# Fitting a minibinder to phosphoribosyl-AMP cyclohydrolase

A surface that is both greasy and charged poses a chemical problem: a binder must cover its hydrocarbon without stranding its polar groups away from water. Our site, on phosphoribosyl-AMP cyclohydrolase from a Calditrichota bacterium, is such a surface, with acidic and hydrophobic residues mingled in loops beside short stretches of strand. All structures and effects described here are computed predictions, plausible but untested by experiment.

Target sequence: MSFLRKKKHGSNGHGARQGSGEFVLDDEHQVVLNSRGLVPVVLQDIISDEVLHLGYMDRWALNSTLEEKTVYYYRRSSGRLEKFGEKKGLEYEVKSIKLDRSRRSILMKVLSRDESTVIESSFIHEIEVLTER

Starting binder, 92 residues: SETEEYIEILEEMIDFVKDNVKDEEDADELIDISEEMIELAKEVDDEEGEEEILRKQRPNLERMKAIFRKNGISLKQKKLHSLLRGLIILIY

Here is the predicted structure of the unmutated complex.
Amino acid sequence: MSFLRKKKHGSNGHGARQGSGEFVLDDEHQVVLNSRGLVPVVLQDIISDEVLHLGYMDRWALNSTLEEKTVYYYRRSSGRLEKFGEKKGLEYEVKSIKLDRSRRSILMKVLSRDESTVIESSFIHEIEVLTER
Amino acid sequence: SETEEYIEILEEMIDFVKDNVKDEEDADELIDISEEMIELAKEVDDEEGEEEILRKQRPNLERMKAIFRKNGISLKQKKLHSLLRGLIILIY
Repeated sequence: MSFLRKKKHGSNGHGARQGSGEFVLDDEHQVVLNSRGLVPVVLQDIISDEVLHLGYMDRWALNSTLEEKTVYYYRRSSGRLEKFGEKKGLEYEVKSIKLDRSRRSILMKVLSRDESTVIESSFIHEIEVLTER
Repeated sequence: SETEEYIEILEEMIDFVKDNVKDEEDADELIDISEEMIELAKEVDDEEGEEEILRKQRPNLERMKAIFRKNGISLKQKKLHSLLRGLIILIY
């Protein structure tokens, strides 16, 4: 039916090996999933450039995120799809996607759908870095 | 229109720069970038061209953010954050 990949997300014949493989993002780009079928994703605030979070997406989370333009993660402890920020009543809109050089990780720039909220980073524990010893 | 809203935000940005950026050369550069973005937006004569012109401004937005950071101005500062959010909604 569709010759171009823009309408067929995650529905290729490679689904039999769900743990690893590639996930097609667009006509020219794909990401490599690890042996558990996951890719690490870094979230960055598109306004402030602050690094907000590091999470993991499986094929299901990737499909949902791209389809809804809202960040979903795979929660390894429960084995379920989870909308990032849901416990705080927040949703994050995806505005930009970049892959690292090896195409094994994703950088997403995101915007809070709630204009009154400044997004808080999950990187909250500061460690002193000693410069000589 | 989106073009009118975009221009209004950039005019407020120019005022913010004049009030908050002490380095005269960097302030002039920020104003020049903002004025270029305004002039390019004014040259749009139909709605189809409007979206394309705004998308082409993404590098200029990134240049502005870098200059603010160079001057120690937080992109989370309430006024600047609001202006940047308004531009990002229209550009992205």

The binder faces the site with helix 3, helix 4 and adjoining loops. Each step edits the current lead, the best design so far, and is judged against it.

## Step 1: I88V

The predicted binding verdict for I88V is steady. On binder helix 4, I88 rests against target I46 and I47. Valine, one carbon smaller, keeps target I46 and trades I47 for L111. One hydrophobic contact seems to substitute for another, and the starting design remains the current lead.

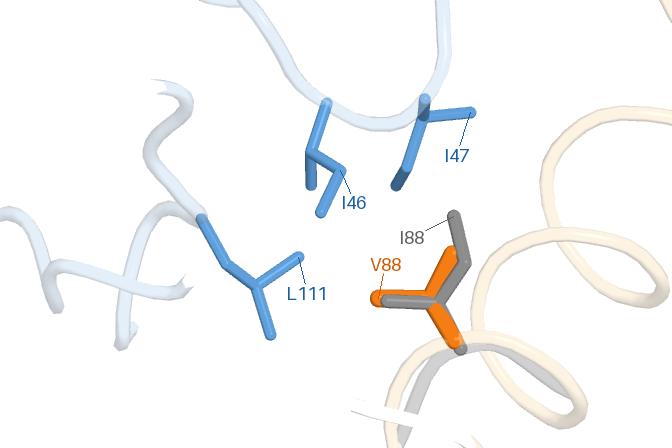
I88V beside target I46, I47 and L111, with the old side chain in gray, the new one in orange and target residues in blue. Each close-up shows one of several predicted models, with close polar atoms joined by dashes; only those that persist from model to model count as bonds in the text.

## Step 2: K65E+R69K+L75Y+R85K

If K65E+R69K+L75Y+R85K is applied, predicted binding falls sharply. In the current lead, K65 and R69 on helix 3 form salt bridges with target D49, loop residue L75 touches target S48, and R85 on helix 4 lies along target I47, L111 and E115. The edited binder cannot be placed reliably, so its contacts are unknown. Putting an acid where K65 meets an aspartate is a reasonable suspect, but no edit is tested alone. All four are dropped.

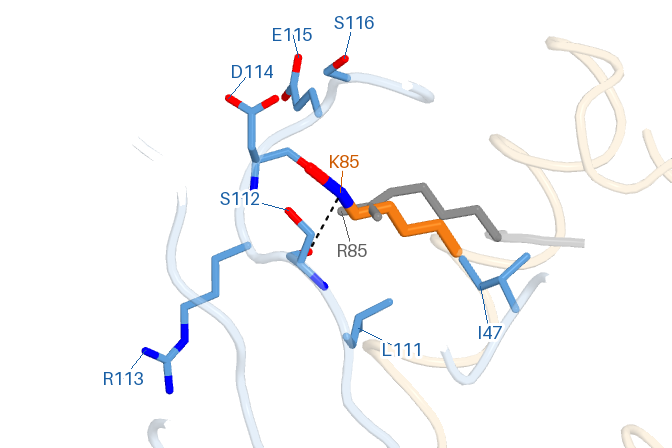
R85K with target I47, L111 and the stretch from S112 to S116.

## Step 3: Q57M

With Q57M, the binder is expected to bind about as before. This helix 3 position has no lasting contact with the target as either glutamine or methionine, so the added hydrophobicity finds no partner there. Q57 stays.

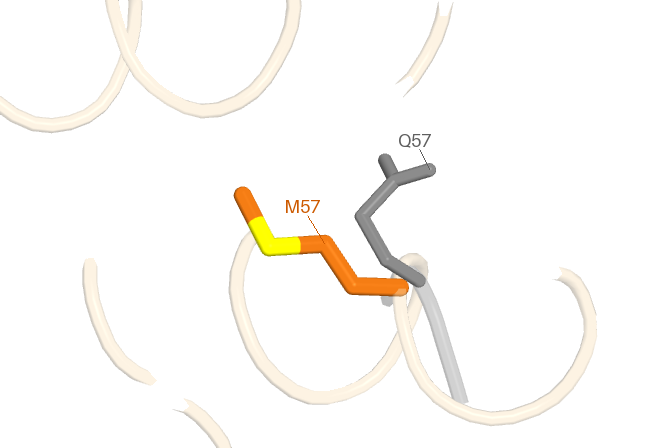
Q57M, with no target residue near enough to draw.

## Step 4: E62R

Following E62R, modelled binding is essentially unaltered. E62 on binder helix 3 sits near the like-charged target D49. Arginine removes that pairing but forms no stable contact of its own. The apparent repulsion probably costs little, and the current lead keeps E62.

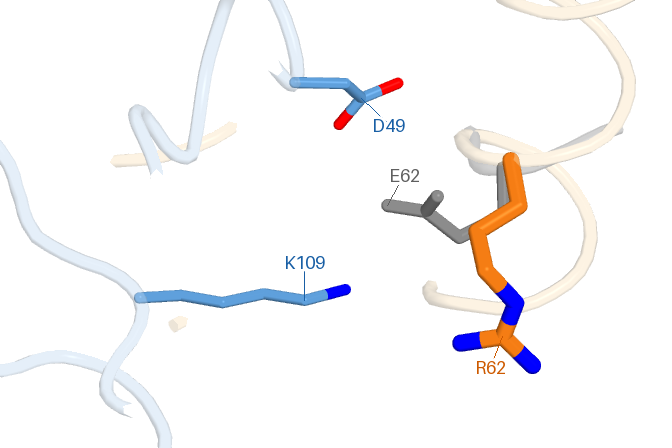
E62R near target D49 and K109.

## Step 5: E29K

For predicted binding, E29K is beneficial. Neither residue at this helix 2 position makes sustained contact with the target, so contacts do not explain the gain. The reversal makes a very acidic binder less negative, which might suit an acidic site or the binder's own fold. E29K enters the current lead.

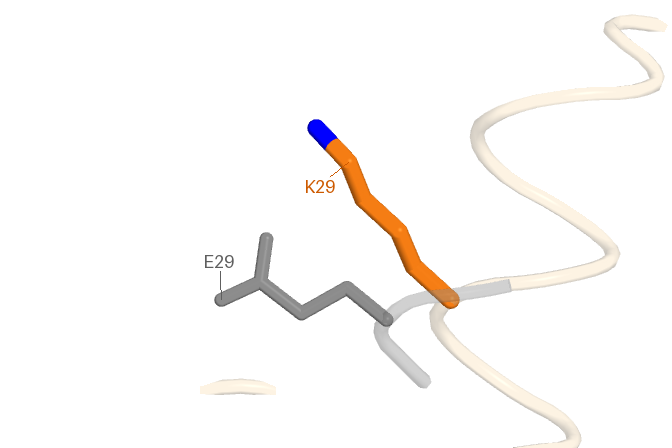
E29K, with no target residue within drawing range.

## Step 6: K65Y

For K65Y, the computed verdict is much worse binding. Binder K65 hydrogen-bonds to the backbone of target I46 and I47 and forms a salt bridge with target D49. Tyrosine keeps the backbone bonds and leans against target I47 and D49, but cannot supply the charge. Binder K76 and H81 also lose touch with target V118.

The likely lesson is that hydrogen bonds and bulk cannot replace the ion pair here, and the ring may also disturb the surrounding fit. K65 is retained.

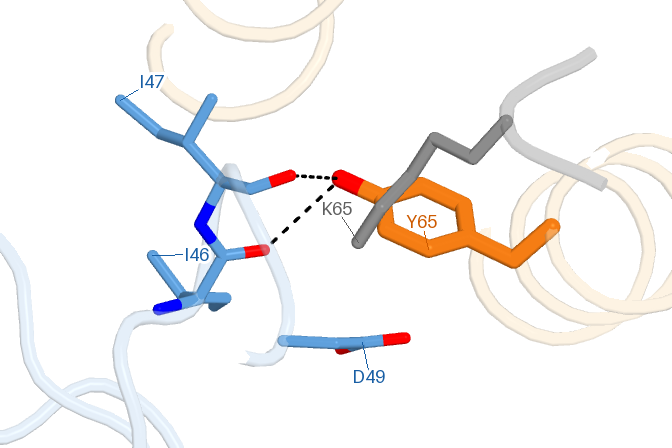
K65Y against target I46, I47 and D49.

## Step 7: R69E

Apply R69E and binding is predicted to go down. One turn along helix 3 from K65, binder R69 forms its own salt bridge with target D49. Glutamate turns that attraction into a meeting of two negative charges, which plausibly accounts for the loss. The current lead keeps R69.

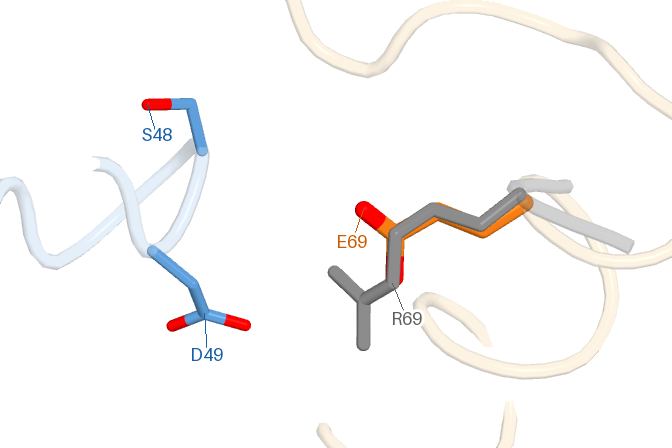
R69E beside target S48 and D49.

## Step 8: L75H

Carrying L75H, the binder engages the target about as readily in the model. In the loop before helix 4, L75 touches target S48. Histidine preserves this, reaches target I47 and hydrogen-bonds to its backbone, while binder E62 gains a salt bridge with target K109.

However, binder K76 loses contact with target S48, and binder H81 with target V118. The gains and losses may cancel, so a new hydrogen bond is best judged along with the whole interface. L75 stays.

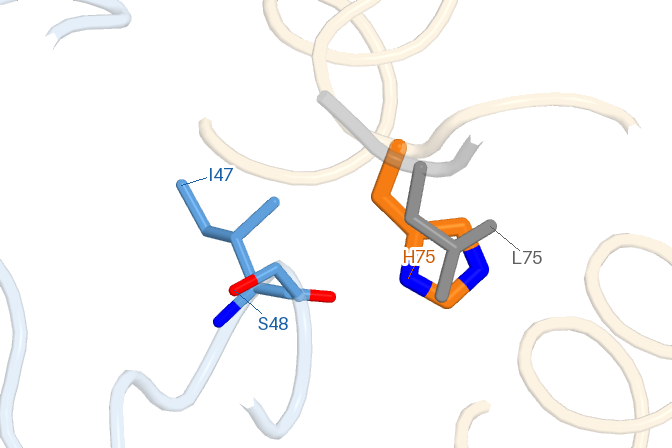
L75H next to target I47 and S48.

## Step 9: I89E

After I89E, predicted binding is enhanced. On binder helix 4, I89 only grazes target L111. Glutamate sits near target E115, a like-charge pairing that does not explain the improvement. Perhaps a position so little covered by the target is better off with a water-friendly side chain. I89E joins E29K in the current lead.

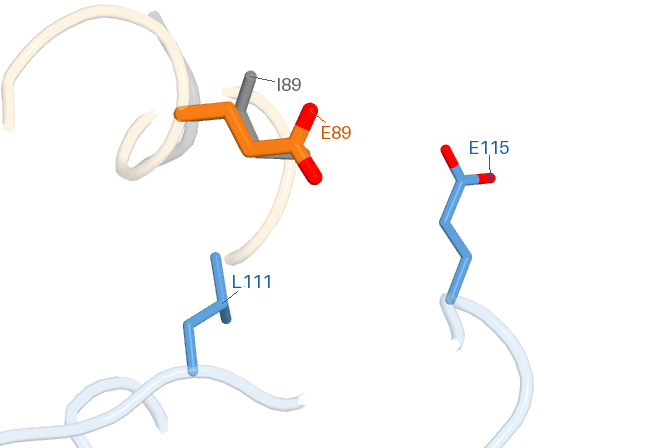
I89E near target L111 and E115.

## Step 10: R69N+K76Y+H81V+Y92F

The set R69N+K76Y+H81V+Y92F is very harmful to modelled binding. N69 gives up the salt bridge with target D49 and only brushes target S48. In the binder loop, Y76 loses all of lysine's regular contacts: target S48, V118 and the salt bridge with target E50. On helix 4, V81 keeps target I47 but loses V118, and binder R85 slips off target I47. Terminal F92 still meets target I46 and K95, and adds S96.

A new salt bridge from binder E62 to target K109 does not rescue the design. Losing the links to the target's acidic loop is a likely cause, though the blame cannot be divided among the edits. None is kept.

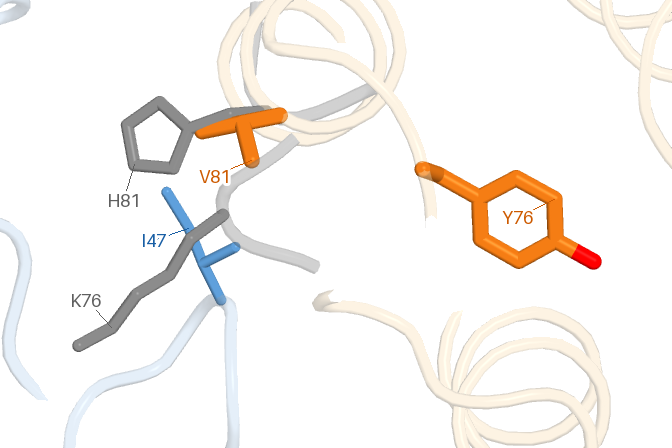
K76Y+H81V near target I47, with the old binder laid onto the new pose.

## Step 11: E89R

E89R earns a verdict of steady predicted binding. Arginine ends the like-charge pairing with target E115 and skims target L111, while binder R85 gains a hydrogen bond to the backbone of target R113. Since opposite charges fare alike at binder position 89, polarity may matter more there than the sign of the charge. E89 remains.

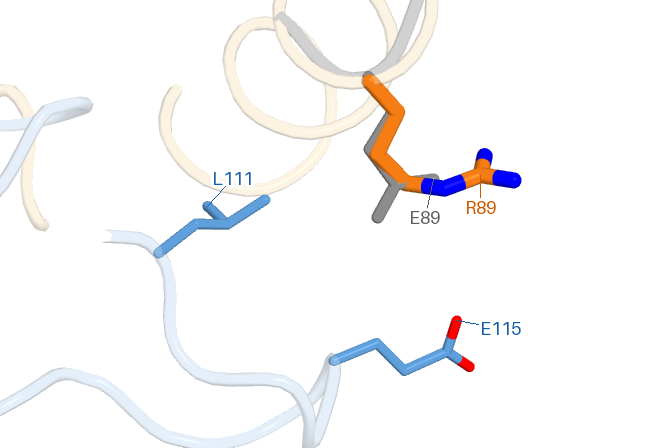
E89R near target L111 and E115.

## Step 12: G49D+E62D+R85Y+I88V

If the binder takes G49D+E62D+R85Y+I88V, expected binding goes up. On helix 3, binder position 49 has no persistent target contact before or after, and the shorter D62 no longer sits close to target D49. On helix 4, Y85 preserves arginine's contacts with target I47, L111 and E115 and its hydrogen bond to the S112 backbone, adding another to the backbone of target R113. V88 again trades target I47 for L111.

Elsewhere, binder R69 settles against target D49 and hydrogen-bonds to the backbone of target S48, and binder E89 is no longer close to target E115. A snugger overall fit may explain the gain, but no single edit can claim it, and I88V alone was neutral. All four enter the current lead.

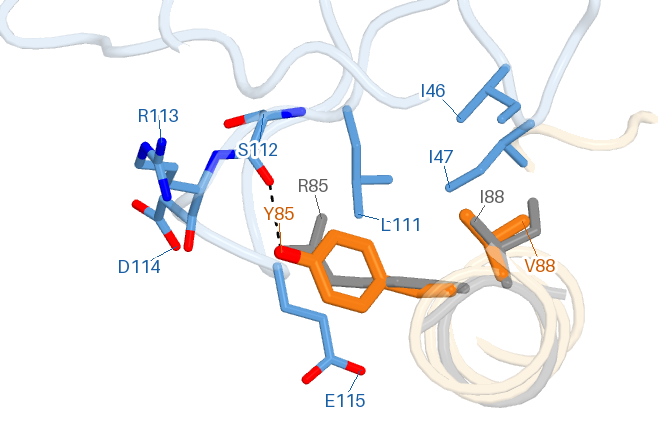
R85Y+I88V with target I46, I47 and the stretch from L111 to E115.

## Step 13: K65Q+R69I+Y85F+Y92N

With K65Q+R69I+Y85F+Y92N, the binder is predicted to bind far less readily. The edits remove both positive charges facing target D49, the hydroxyl of binder Y85 near the target S112 and R113 backbone, and the ring lying against target I46 and K95. No trustworthy arrangement of the complex emerges. The loss fits the earlier sensitivity of binder positions 65 and 69, but says little about Y85F itself. The current lead is unchanged.

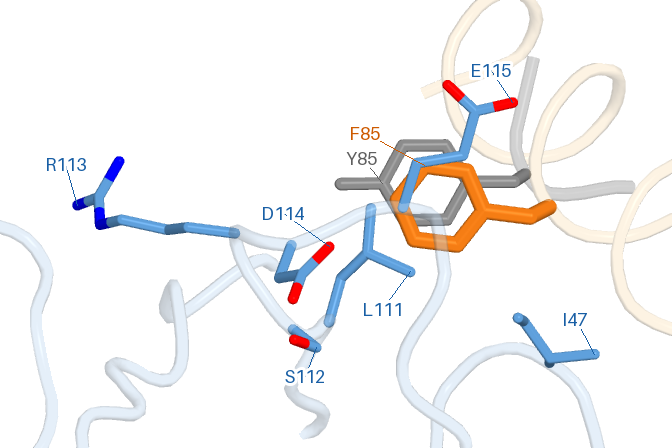
Y85F with target I47 and the stretch from L111 to E115.

## Step 14: Y92Q

Following Y92Q, computed binding is greatly reduced. Y92, the binder's last residue, lies against target I46 and K95, whereas glutamine holds on to neither. A broad ring can cover both an isoleucine and the hydrocarbon stem of a lysine, which a flexible amide does poorly. That phenylalanine kept these contacts in step 10 also points to the ring. Y92 is kept.

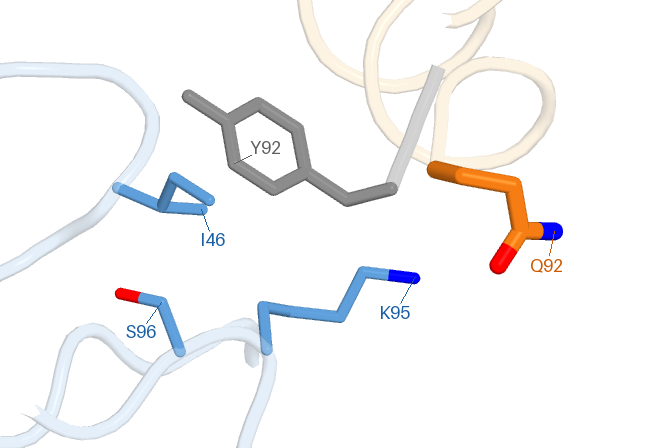
Y92Q near target I46, K95 and S96.

## Step 15: D23N+E50R+Y85R+V88I

For predicted binding, D23N+E50R+Y85R+V88I is inconsequential. Binder positions 23, in a loop, and 50, on helix 3, stay out of regular contact with the target. The other edits restore starting residues: R85 retains tyrosine's contacts except the bond to the target R113 backbone, and I88 returns from target L111 to I47. Binder E89 is again near target E115.

This cautions against crediting step 12 to Y85 and V88, although the distant edits could be masking a loss. The current lead stands.

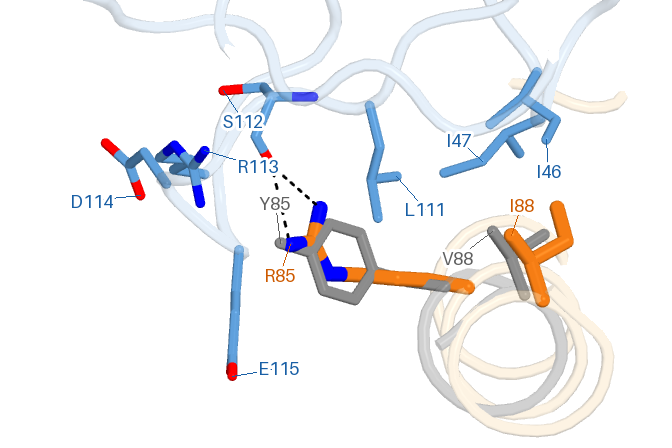
Y85R+V88I with target I46, I47 and the stretch from L111 to E115.

## Step 16: L75I+Y85A+V88F+E89D

The modelled verdict on L75I+Y85A+V88F+E89D is much worse binding. A85 touches only target E115, abandoning I47, L111 and the backbone hydrogen bonds. I75 adds target I47 to its S48 contact, and F88 meets target I46 and I47 but leaves L111. D89 contacts target L111 and forms a salt bridge with K95, though it also nears the like-charged target E93. Binder R69 and K76 fit less closely against target D49 and S48, respectively.

The space left by alanine is a plausible cause, but the bulky F88 or the other edits may contribute. The set is discarded.

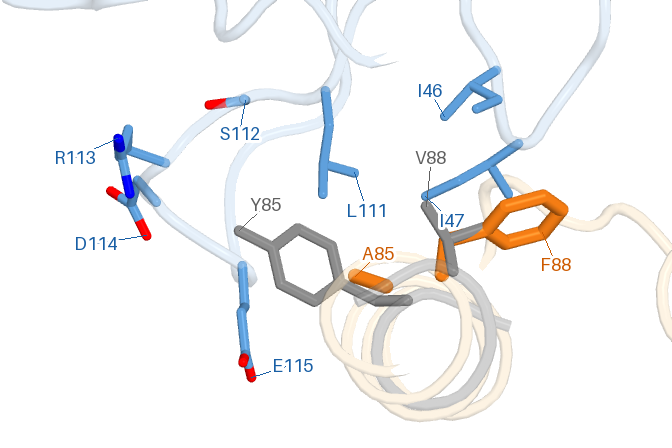
Y85A+V88F with target I46, I47 and the stretch from L111 to E115.

## Step 17: L10V

If L10V is applied, binding is expected to stay flat. Neither side chain at this helix 1 position engages the target, and the binder appears to tolerate the smaller one. L10 stays.

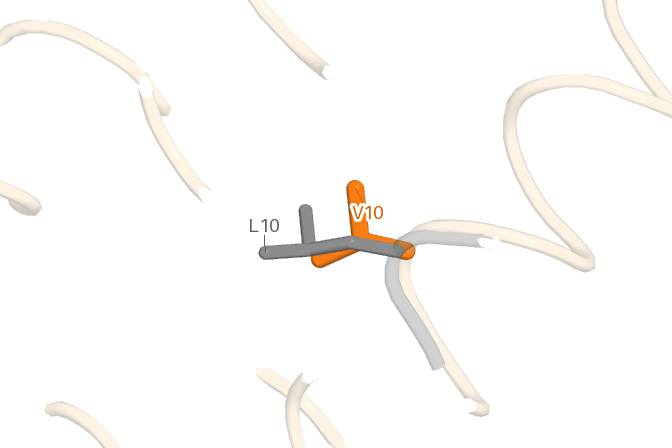
L10V, with no target residue close enough to show.

## Step 18: Y6F

Bearing Y6F, the binder is predicted to bind as before. The edit removes a hydroxyl from helix 1, where neither ring has a consistent target partner. The current lead keeps Y6.

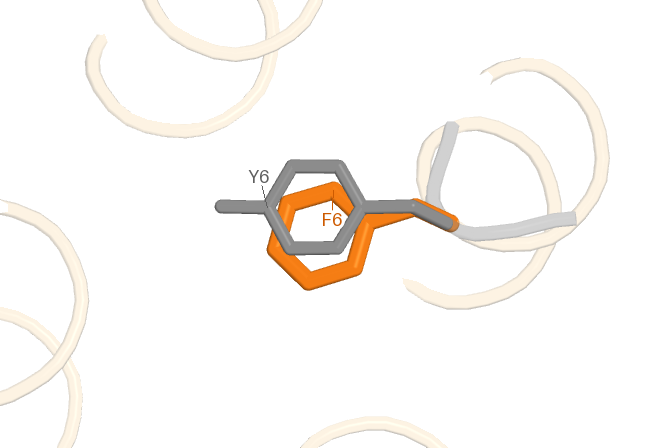
Y6F, with no target residue near enough to appear.

## The resulting design

The best design is the lead from step 12, carrying E29K+G49D+E62D+R85Y+I88V+I89E. Its predicted binding is far better than that of the start, and its interface is modelled with confidence.

Final binder: SETEEYIEILEEMIDFVKDNVKDEEDADKLIDISEEMIELAKEVDDEEDEEEILRKQRPNLDRMKAIFRKNGISLKQKKLHSLLYGLVELIY

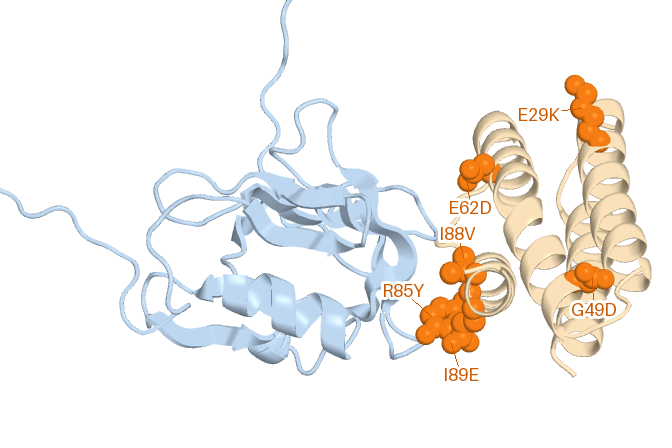
The whole final complex, with the target in pale blue, the binder in pale orange and side chains that differ from the start as orange spheres.

## What this target wants

The predictions favor positive side chains facing the target's acidic loop. Binder K65 and R69 pair with target D49 and hydrogen-bond to the nearby backbone, and single edits support both. Binder K76 pairs with target E50, though it is never tested alone.

They also favor cover for target I46, I47, L111 and V118, supplied by binder H81, L84, Y85, V88 and Y92. Position 92 appears to need a ring. Position 85 suits a large side chain that can also hydrogen-bond to backbone, such as tyrosine or arginine, and position 88 accepts valine or isoleucine. Binder S82 adds a hydrogen bond to target E115, and position 75 takes leucine or histidine.

Beyond this core, the predictions prefer a charged residue to isoleucine at binder position 89 and, for unclear reasons, lysine to glutamate at 29. They argue against removing or reversing the positive charges facing target D49, giving up the ring at binder position 92 and, less certainly, shrinking position 85 to alanine.